How does an antibody hold a surface where greasy side chains lie among charged ones, beside a strand whose backbone offers hydrogen bonds? That was the problem posed by this site on an addiction module antitoxin from Gammaproteobacteria.

The target sequence was: MNINFTDEFRQHVRRLGRRYRSIRGDLTSLLEQLEAGETPGDQIQGTGYTVYKARVKNSDARRGKTGGYRVIYYIQTESSVTLLAMYSKSDQADIGVEAVRRILGHHLERN

The starting antibody Fv was: VH: QVQLQQSGTELVMPGASVKMSCKASGYTFTKHFMHWVKQRPGQGLEWIGSIHPGLGVASHNEKFKGKATLTVDESSSTAYMQLSSLTSEDSAVYFCSRVAELTTAMAYWGQGTSVTVSS VL: DIVLTQSPAILSVSPGERVSFSCRASQNVGNKLHWYQQRTNESPRLIIKYATTLHSGIPSRFSGSGSGTDFTLSINSVESEDIADYYCQQSKSSPKTFGGGTKLELK

Predicted starting complex, target first:
């Protein structure tokens, strides 16, 4: 499974990484699962695409706090997956379908 | 055909550093993890760590933090591993590897780079 | 770290015999257990993935079984080309770990 990253996703990682220094290490498990063809997380309905929201542990978060990170990705082809967005649950409410549609629309127009 | 071509044999002094390479071909280098594995003479295999070139995401076996540094050069489709502060314990063959499609199993292996640290 | 214990350390057999290699994990690894063959002076070669699935191009005399903590690699009828070291490896948890290996040799 090929793993692709949007420019937006890269910017999210960089911005969060200023605050959470272990973010790239925390992503490793999710990326390995995706490379292996696994689809962790909950499917987001209503987007017209096969989109998932995955939970990623934030190893820099204080013990006992809930949330961690959320990663939005979609199955682009049988052999490729694209990571669209990443946010900390403590900084932002869960993403809604319309926000996912806007992110997808922007990505698809550029590509 | 996925191919991983590794750099040649290294003869080095204790306390020195060595940097070896693994050139990938037959697939898009930036879209898959590259793994590194150590094998001491007559002994088993140890996973050192992995790096994803597309985001520069790396993880290491804790045993090798501070010993091994994993980097990539996207333009040449080459992964690198640098070993620092070499001792006789670092004398080994080092492999790079990639998983089979849609698995976590290492199906593609370089031919290995032999490192000998003089005693 | 998940420790994989392979037994026995050495298997000595005659051609045509059936052999089994044991791998025991210190923690449940589900089916994320893979088997490798390594002939002298060669790179490892993937034989079995996900405990039971034969890798492409591997002879059907090889098979794998088990899940969780107890795993077995079997060769129904050993051939001289099967003389090698055999390793199990788990990919359930980081760090990835290998067993200590089992050497297969001819009598």
């Amino acid at each position: 499974m090929n793993i692709n990253f949007t420019d937006e996703f890269r910017q999210h990682v960089r911005r969060l990484g200023r605050r959470y220094r272990s973010i790239r290490g925390d992503l490793t498990s999710l990326l390995e699962q995706l490379e292996a063809g696994e689809t962790p997380g909950d499917q987001i309905q209503g987007t017209g695409y096969t989109v998932y929201k995955a939970r990623v542990k934030n190893s820099d978060a204080r013990r006992g706090k809930t949330g961690g990170y959320r990663v939005i990705y979609y199955i682009q082809t049988e052999s490729s997956v694209t990571l669209l967005a990443m946010y900390s649950k403590s900084d932002q409410a869960d993403i809604g379908v319309e926000a996912v549609r806007r992110i997808l629309g922007h990505h698809l127009e550029r590509n | 055909q996925v191919q991983l071509q590794q750099s040649g044999t290294e003869l080095v002094m204790p306390g020195a550093s060595v940097k070896m390479s693994c050139k990938a071909s037959g697939y898009t280098f930036t879209k898959h993890f590259m793994h590194w594995v150590k094998q001491r003479p007559g002994q088993g295999l140890e996973w050192i760590g992995s790096i994803h070139p597309g985001l520069g995401v790396a993880s290491h076996n804790e045993k090798f933090k501070g010993k091994a540094t994993l980097t990539v050069d996207e333009s040449s489709s080459t992964a690198y591993m640098q070993l620092s502060s070499l001792t006789s314990e670092d004398s080994a063959v080092y492999f790079c590897s990639r998983v089979a499609e849609l698995t976590t199993a290492m199906a593609y292996w370089g031919q290995g780079t032999s490192v000998t640290v003089s005693s | 770290d998940i420790v994989l214990t392979q037994s026995p350390a050495i298997l000595s057999v005659s051609p045509g015999e059936r052999v089994s290699f044991s791998c025991r994990a210190s923690q449940n690894v589900g089916n994320k257990l893979h088997w490798y063959q390594q002939r002298t002076n060669e790179s490892p070669r993937l034989i079995i993935k996900y405990a039971t699935t034969l890798h492409s191009g591997i002879p059907s005399r090889f098979s794998g079984s088990g899940s969780g903590t107890d795993f077995t690699l079997s060769i129904n009828s050993v051939e001289s080309e099967d003389i090698a070291d055999y390793y199990c490896q788990q990919s359930k948890s980081s760090p990835k770990t290998f067993g200590g290996g089992t050497k297969l040799e001819l009598k």

Every structure, and every gain, loss or tie, was computed rather than measured. Numbering runs sequentially along each chain, and antibody residues are labelled heavy or light.

## Heavy Phe33→Trp

In CDR-H1, heavy Phe33 lay against target Thr28, Leu31, Glu32 and Glu35, its backbone hydrogen-bonded to that last glutamate. With tryptophan there, predicted affinity fell sharply. The mutant could not be placed reliably, perhaps because the larger ring did not fit against the helix.

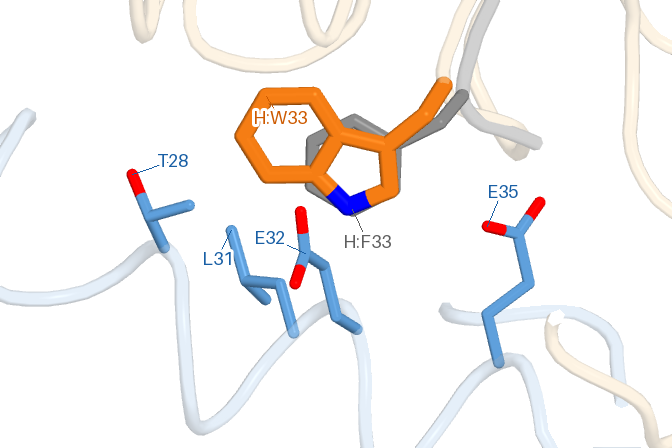
Heavy Phe33→Trp by target Thr28, Leu31, Glu32 and Glu35, with the old side chain gray, the new one orange and the target blue. Each close-up shows one of several predicted models, with close polar atoms joined by dashes; some don't hold up in repeat predictions, and the text doesn't count them.

## Heavy Leu102→Glu

Heavy Leu102, in CDR-H3, rested on target Met1. The glutamate mutant ranked lower than the start. It still reached that methionine, but a carboxylate was probably a poorer partner for a nonpolar side chain.

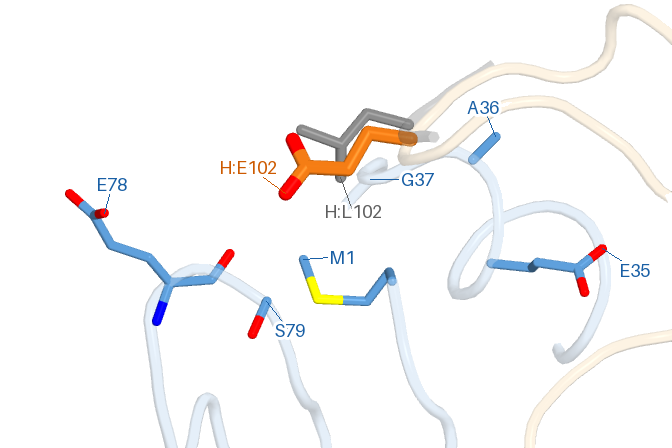
Heavy Leu102→Glu near target Met1, Glu35 and Ala36.

## Heavy Leu55→Glu and Ala58→Thr

In CDR-H2, heavy Leu55 touched target Phe5, while heavy Ala58 grazed target Gly25 and Thr28. Together these swaps were predicted to be very harmful, and no dependable pose emerged. A charge beside the aromatic ring was a plausible cause, though neither swap was tested alone.

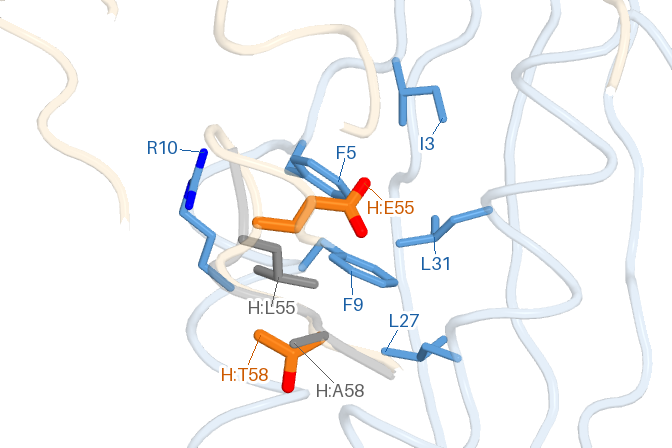
Heavy Leu55→Glu and Ala58→Thr, overlaid on the earlier pose near target Phe5, Phe9 and Leu31.

## Heavy Phe33→Lys

Lysine replaced the ring that covered target Thr28, Leu31, Glu32 and Glu35. This mutant ranked far below the start. Its placement was uncertain, but the nearby acids apparently could not compensate for lost aromatic packing.

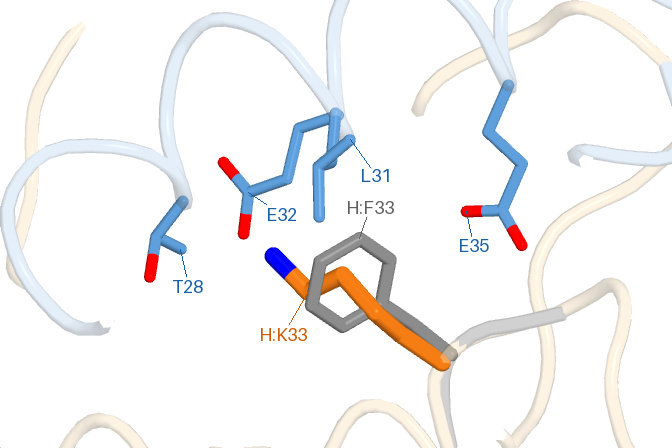
Heavy Phe33→Lys, overlaid on the earlier pose by target Thr28, Leu31, Glu32 and Glu35.

## Heavy Phe33→Asp

The same helix-facing ring was exchanged for a short acid. Predicted affinity decreased steeply, leaving no trustworthy pose. Aspartate likely sacrificed packing while repelling target Glu32 and Glu35.

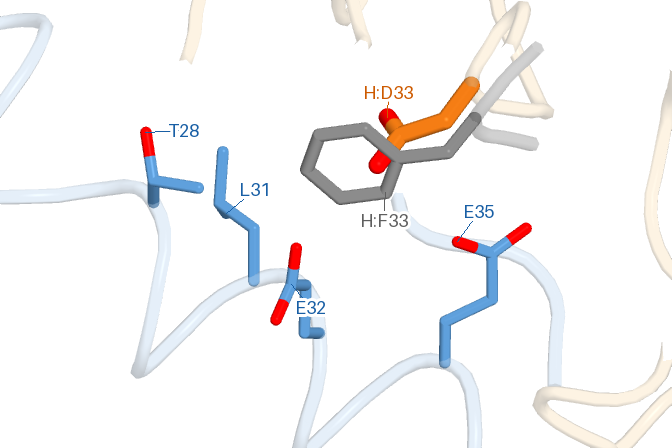
Heavy Phe33→Asp facing target Thr28, Leu31, Glu32 and Glu35.

## Heavy Lys31→Ser and Ala58→Thr

Heavy Lys31, in CDR-H1, lay on target Asn2, paired backbones with Ile3 and hydrogen-bonded to Asn4; heavy Ala58 skimmed target Gly25 and Thr28. Predicted affinity rose, and this pair of swaps entered the working design.

Serine kept the packing and backbone pairing, though not the bond to target Asn4 in this model. Threonine remained peripheral, and heavy His32 settled against target Glu35. A smaller residue may have suited the strand edge, but the credit could not be divided.

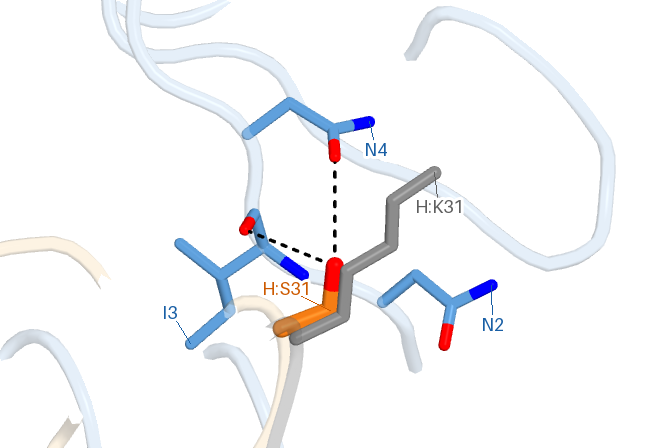
Heavy Lys31→Ser along target Asn2, Ile3 and Asn4.

## Heavy Ser50→Thr

Heavy Ser50, in CDR-H2, only just reached target Glu32. Threonine was predicted to be harmless but no better, and was not kept. It brushed target Thr28 instead, seemingly too lightly to matter.

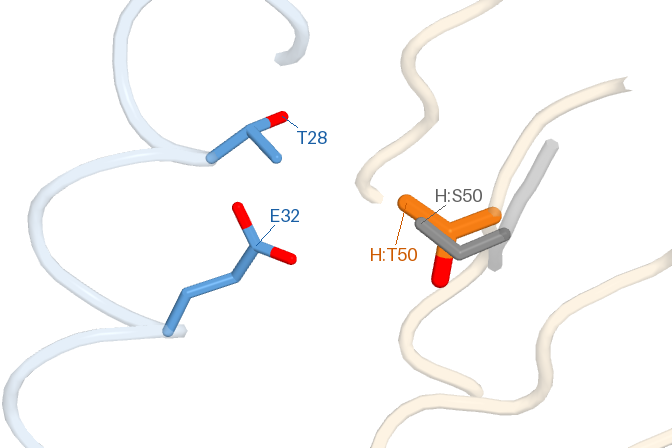
Heavy Ser50→Thr near target Thr28 and Glu32.

## Heavy Phe33→Leu and Leu55→Tyr

Heavy Phe33 spanned the target helix from Thr28 to Glu35, while heavy Leu55 met target Phe5 and bonded through its backbone to Arg24. The double mutant was far inferior to the working design by the score.

Tyrosine reached target Phe5, Arg10, Val13 and Arg24, but both heavy Leu33 and heavy Val57 lacked the former packing on target Thr28. Poorer helix coverage or an oversized tyrosine could have outweighed the added contacts.

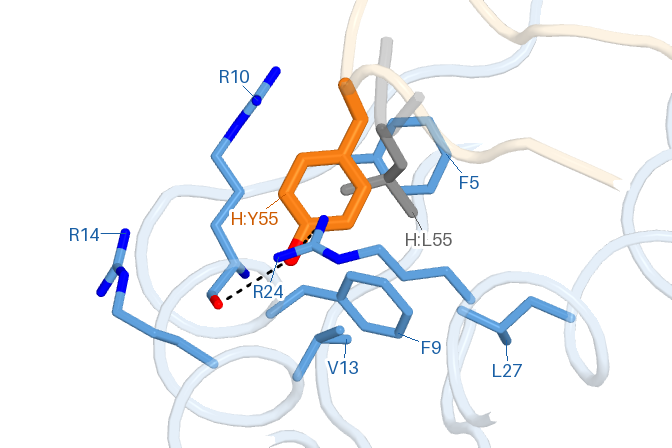
Heavy Leu55→Tyr among target Phe5, Arg10, Val13 and Arg24.

## Heavy Ser59→Gln

Heavy Ser59, in CDR-H2, sat against target Thr28. Predicted affinity held about level with glutamine, so serine stayed. The longer side chain found no new partner, which may explain the tie, although heavy His32 picked up target Asn2.

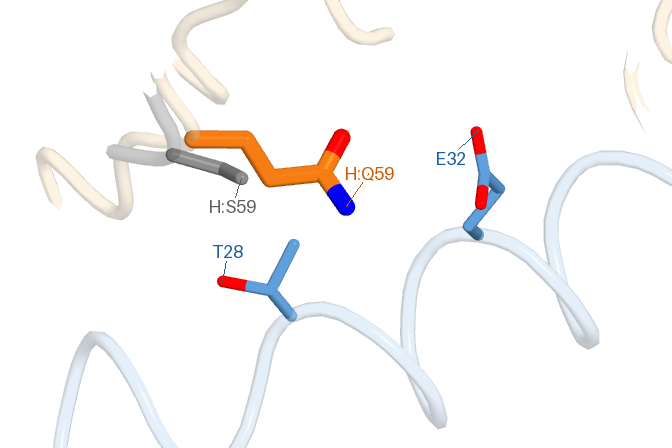
Heavy Ser59→Gln beside target Thr28 and Glu32.

## Heavy Phe33→Arg

Arginine took the place of the ring lying across target Thr28, Leu31, Glu32 and Glu35. The mutant ranked much lower. It formed a salt bridge to target Glu35 but left the other three, and heavy His32 and Val99 lost their packing on that glutamate. An ion pair seemed a poor substitute for a broad, flat face.

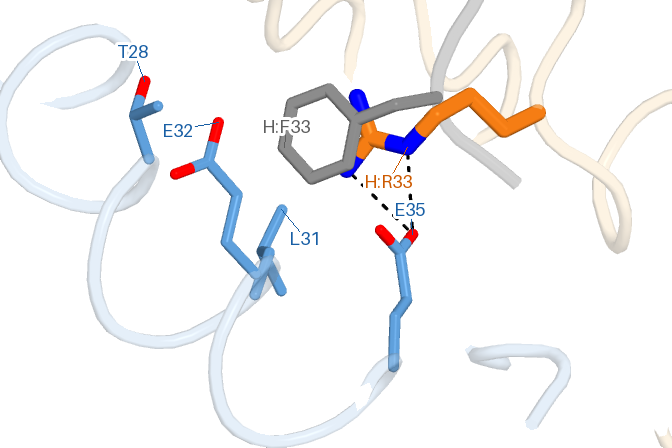
Heavy Phe33→Arg with target Thr28, Leu31, Glu32 and Glu35.

## Heavy Gly56→Ile

Heavy Gly56, in CDR-H2, made only glancing contact with target Arg24. Predicted affinity increased with isoleucine, which joined the working design. The new residue touched that arginine just as faintly, so the contacts did not explain the gain.

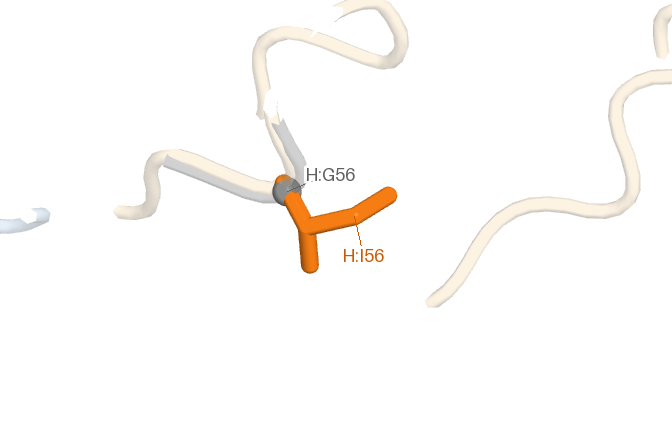
Heavy Gly56→Ile, with no target residue near enough to draw.

## Heavy His52→Phe

Heavy His52, also in CDR-H2, leaned on target Ile3 and Phe5. This swap was predicted to be helpful and was carried forward.

Phenylalanine kept both partners and added target Leu31, which heavy Leu55 now touched too. Heavy Ser31 gained packing and a hydrogen bond with target Ile3, while heavy Gly54 lost its bond to target Arg10. A wholly nonpolar ring probably matched this greasy patch better than imidazole.

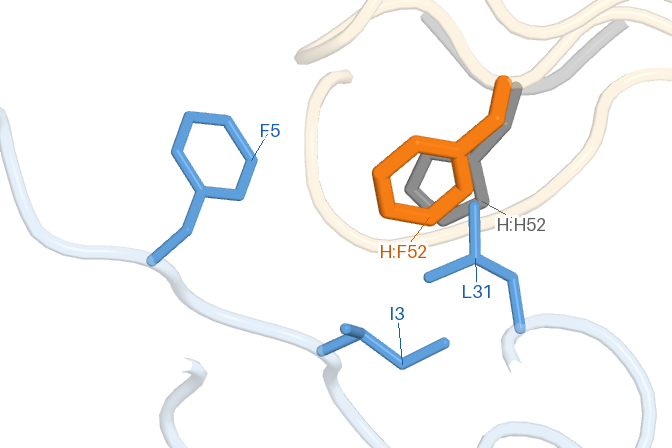
Heavy His52→Phe against target Ile3, Phe5 and Leu31.

## Heavy Leu55→Tyr and Leu102→Pro

Heavy Leu55 now nestled among target Phe5, Phe9 and Leu31, and heavy Leu102 covered target Met1. With both replaced, predicted affinity fell a long way.

Tyrosine kept target Phe5 but traded the others for Arg10, Val13 and Arg24. Proline left the methionine, which heavy Glu101 took up, and hydrogen bonds from heavy Ser31 and His32 to the target strand were lost. That loosened strand may have mattered, but either swap could have been responsible.

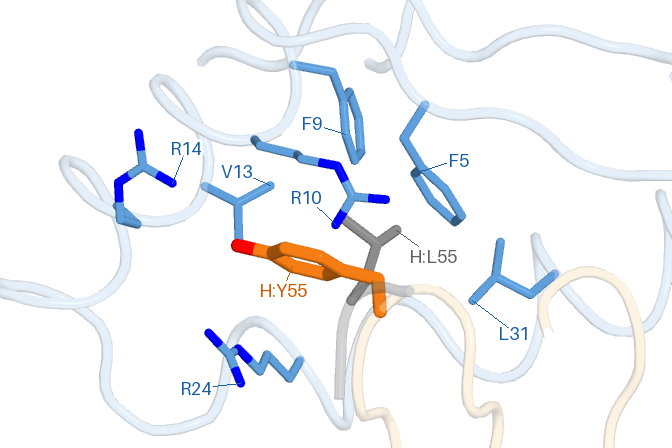
Heavy Leu55→Tyr amid target Phe5, Phe9, Arg10, Val13 and Arg24.

## Heavy His32→Phe

Heavy His32, in CDR-H1, hydrogen-bonded to target Asn2 and Glu35. The mutant ranked alongside the working design and was set aside. Phenylalanine lay against target Met1, Asn2 and Glu35, so packing apparently made up for the missing bonds.

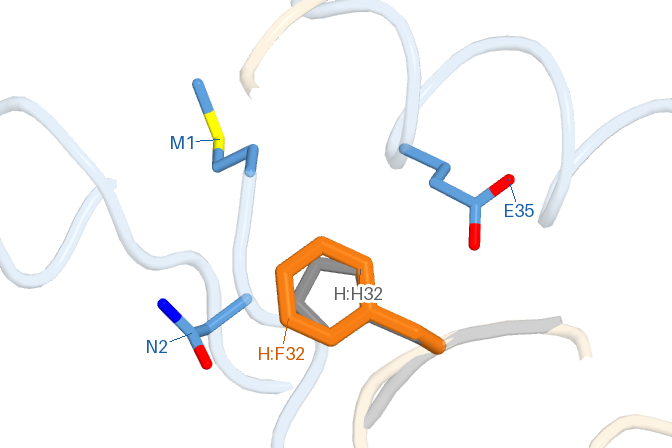
Heavy His32→Phe by target Met1, Asn2 and Glu35.

## Heavy Thr103→Asn

Heavy Thr103, in CDR-H3, hovered at the edge of target Glu35 and Ala36. Asparagine made little difference by the score and was not adopted. Its contacts were equally faint, suggesting a minor role for this position.

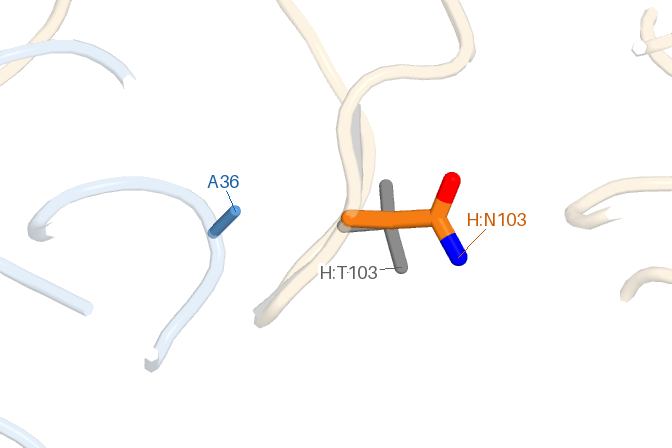
Heavy Thr103→Asn near target Ala36.

## Heavy His32→Lys

Lysine replaced the histidine that bridged target Asn2 and Glu35. Predicted affinity scarcely moved, and histidine remained. Lysine rested on both partners and bonded to the backbone of target Met1, in what looked like another even trade.

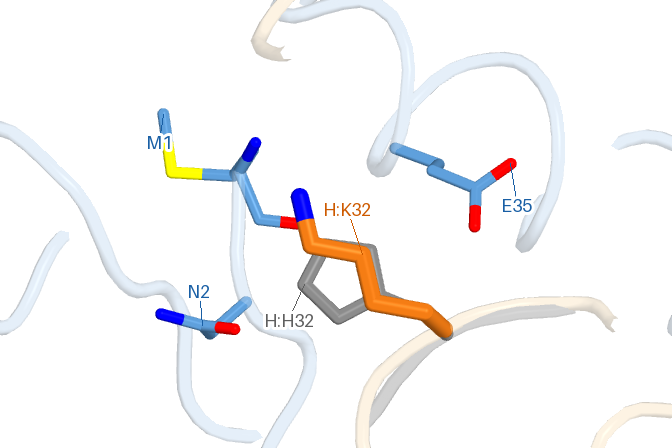
Heavy His32→Lys with target Met1, Asn2 and Glu35.

## Heavy Leu55→Ile

Heavy Leu55 contacted target Phe5, Phe9 and Leu31, with a backbone bond to Arg24. Its isomer ranked about the same, so leucine stayed. Isoleucine held both rings and reached target Val13 in place of the other contacts, presumably preserving enough nonpolar packing.

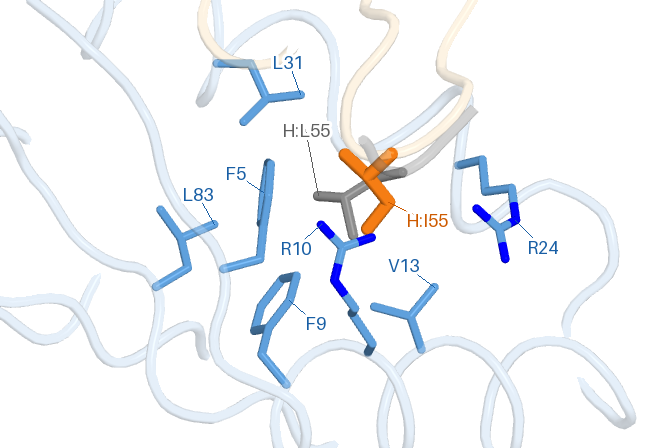
Heavy Leu55→Ile among target Phe5, Phe9, Val13 and Leu31.

## Heavy Phe33→Lys in a changed background

Heavy Phe33 still covered target Thr28, Leu31, Glu32 and Glu35 when lysine was tried again. The swap was predicted to be severely harmful. Of that position's contacts, only the backbone bond to target Glu35 survived. Heavy Thr104 gained contact with target Glu32, but apparently could not replace the ring.

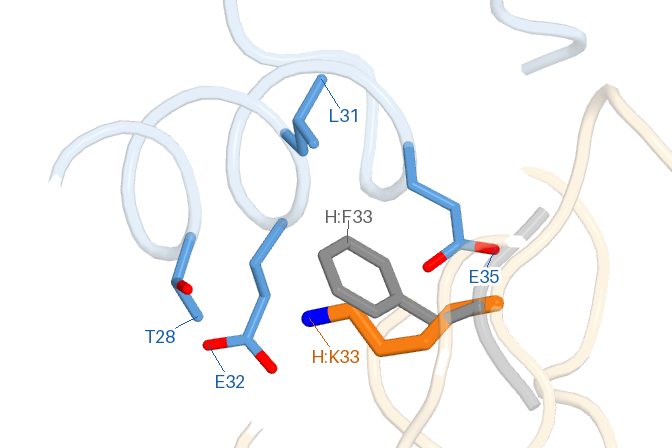
Heavy Phe33→Lys beside target Thr28, Leu31, Glu32 and Glu35.

## The resulting design

The best design carried heavy Lys31→Ser, His52→Phe, Gly56→Ile and Ala58→Thr. It ranked far higher than the start, and its interface was modelled with confidence.

Its sequence was: VH: QVQLQQSGTELVMPGASVKMSCKASGYTFTSHFMHWVKQRPGQGLEWIGSIFPGLIVTSHNEKFKGKATLTVDESSSTAYMQLSSLTSEDSAVYFCSRVAELTTAMAYWGQGTSVTVSS VL: DIVLTQSPAILSVSPGERVSFSCRASQNVGNKLHWYQQRTNESPRLIIKYATTLHSGIPSRFSGSGSGTDFTLSINSVESEDIADYYCQQSKSSPKTFGGGTKLELK

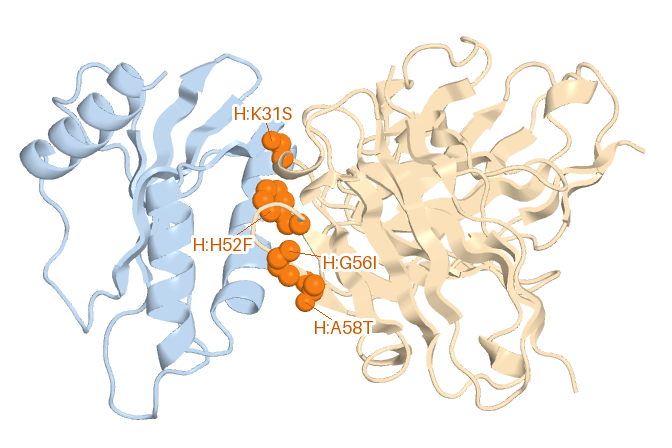
The final complex, with the target pale blue, the antibody pale orange and the changed side chains as orange spheres.

The predictions favored a nonpolar core: phenylalanine at heavy 33 across the target helix, phenylalanine at heavy 52 on target Ile3, Phe5 and Leu31, and leucine or isoleucine at heavy 55 against target Phe5 and Phe9. They also favored isoleucine over glycine at heavy 56, for unclear reasons. At the rim, heavy Ser31 paired with the target strand, heavy 32 accepted histidine, phenylalanine or lysine, and leucine suited heavy 102 better than glutamate.

Heavy Val57 and Val99 added packing, while light Lys32 and Lys96 formed salt bridges with target Glu38 and Glu32, respectively, though none of these was varied.

The predictions argued against charge or extra bulk at heavy 33, even with acids nearby. They also cast doubt on leucine there, glutamate or tyrosine at heavy 55, and proline at heavy 102, but those appeared only in paired swaps.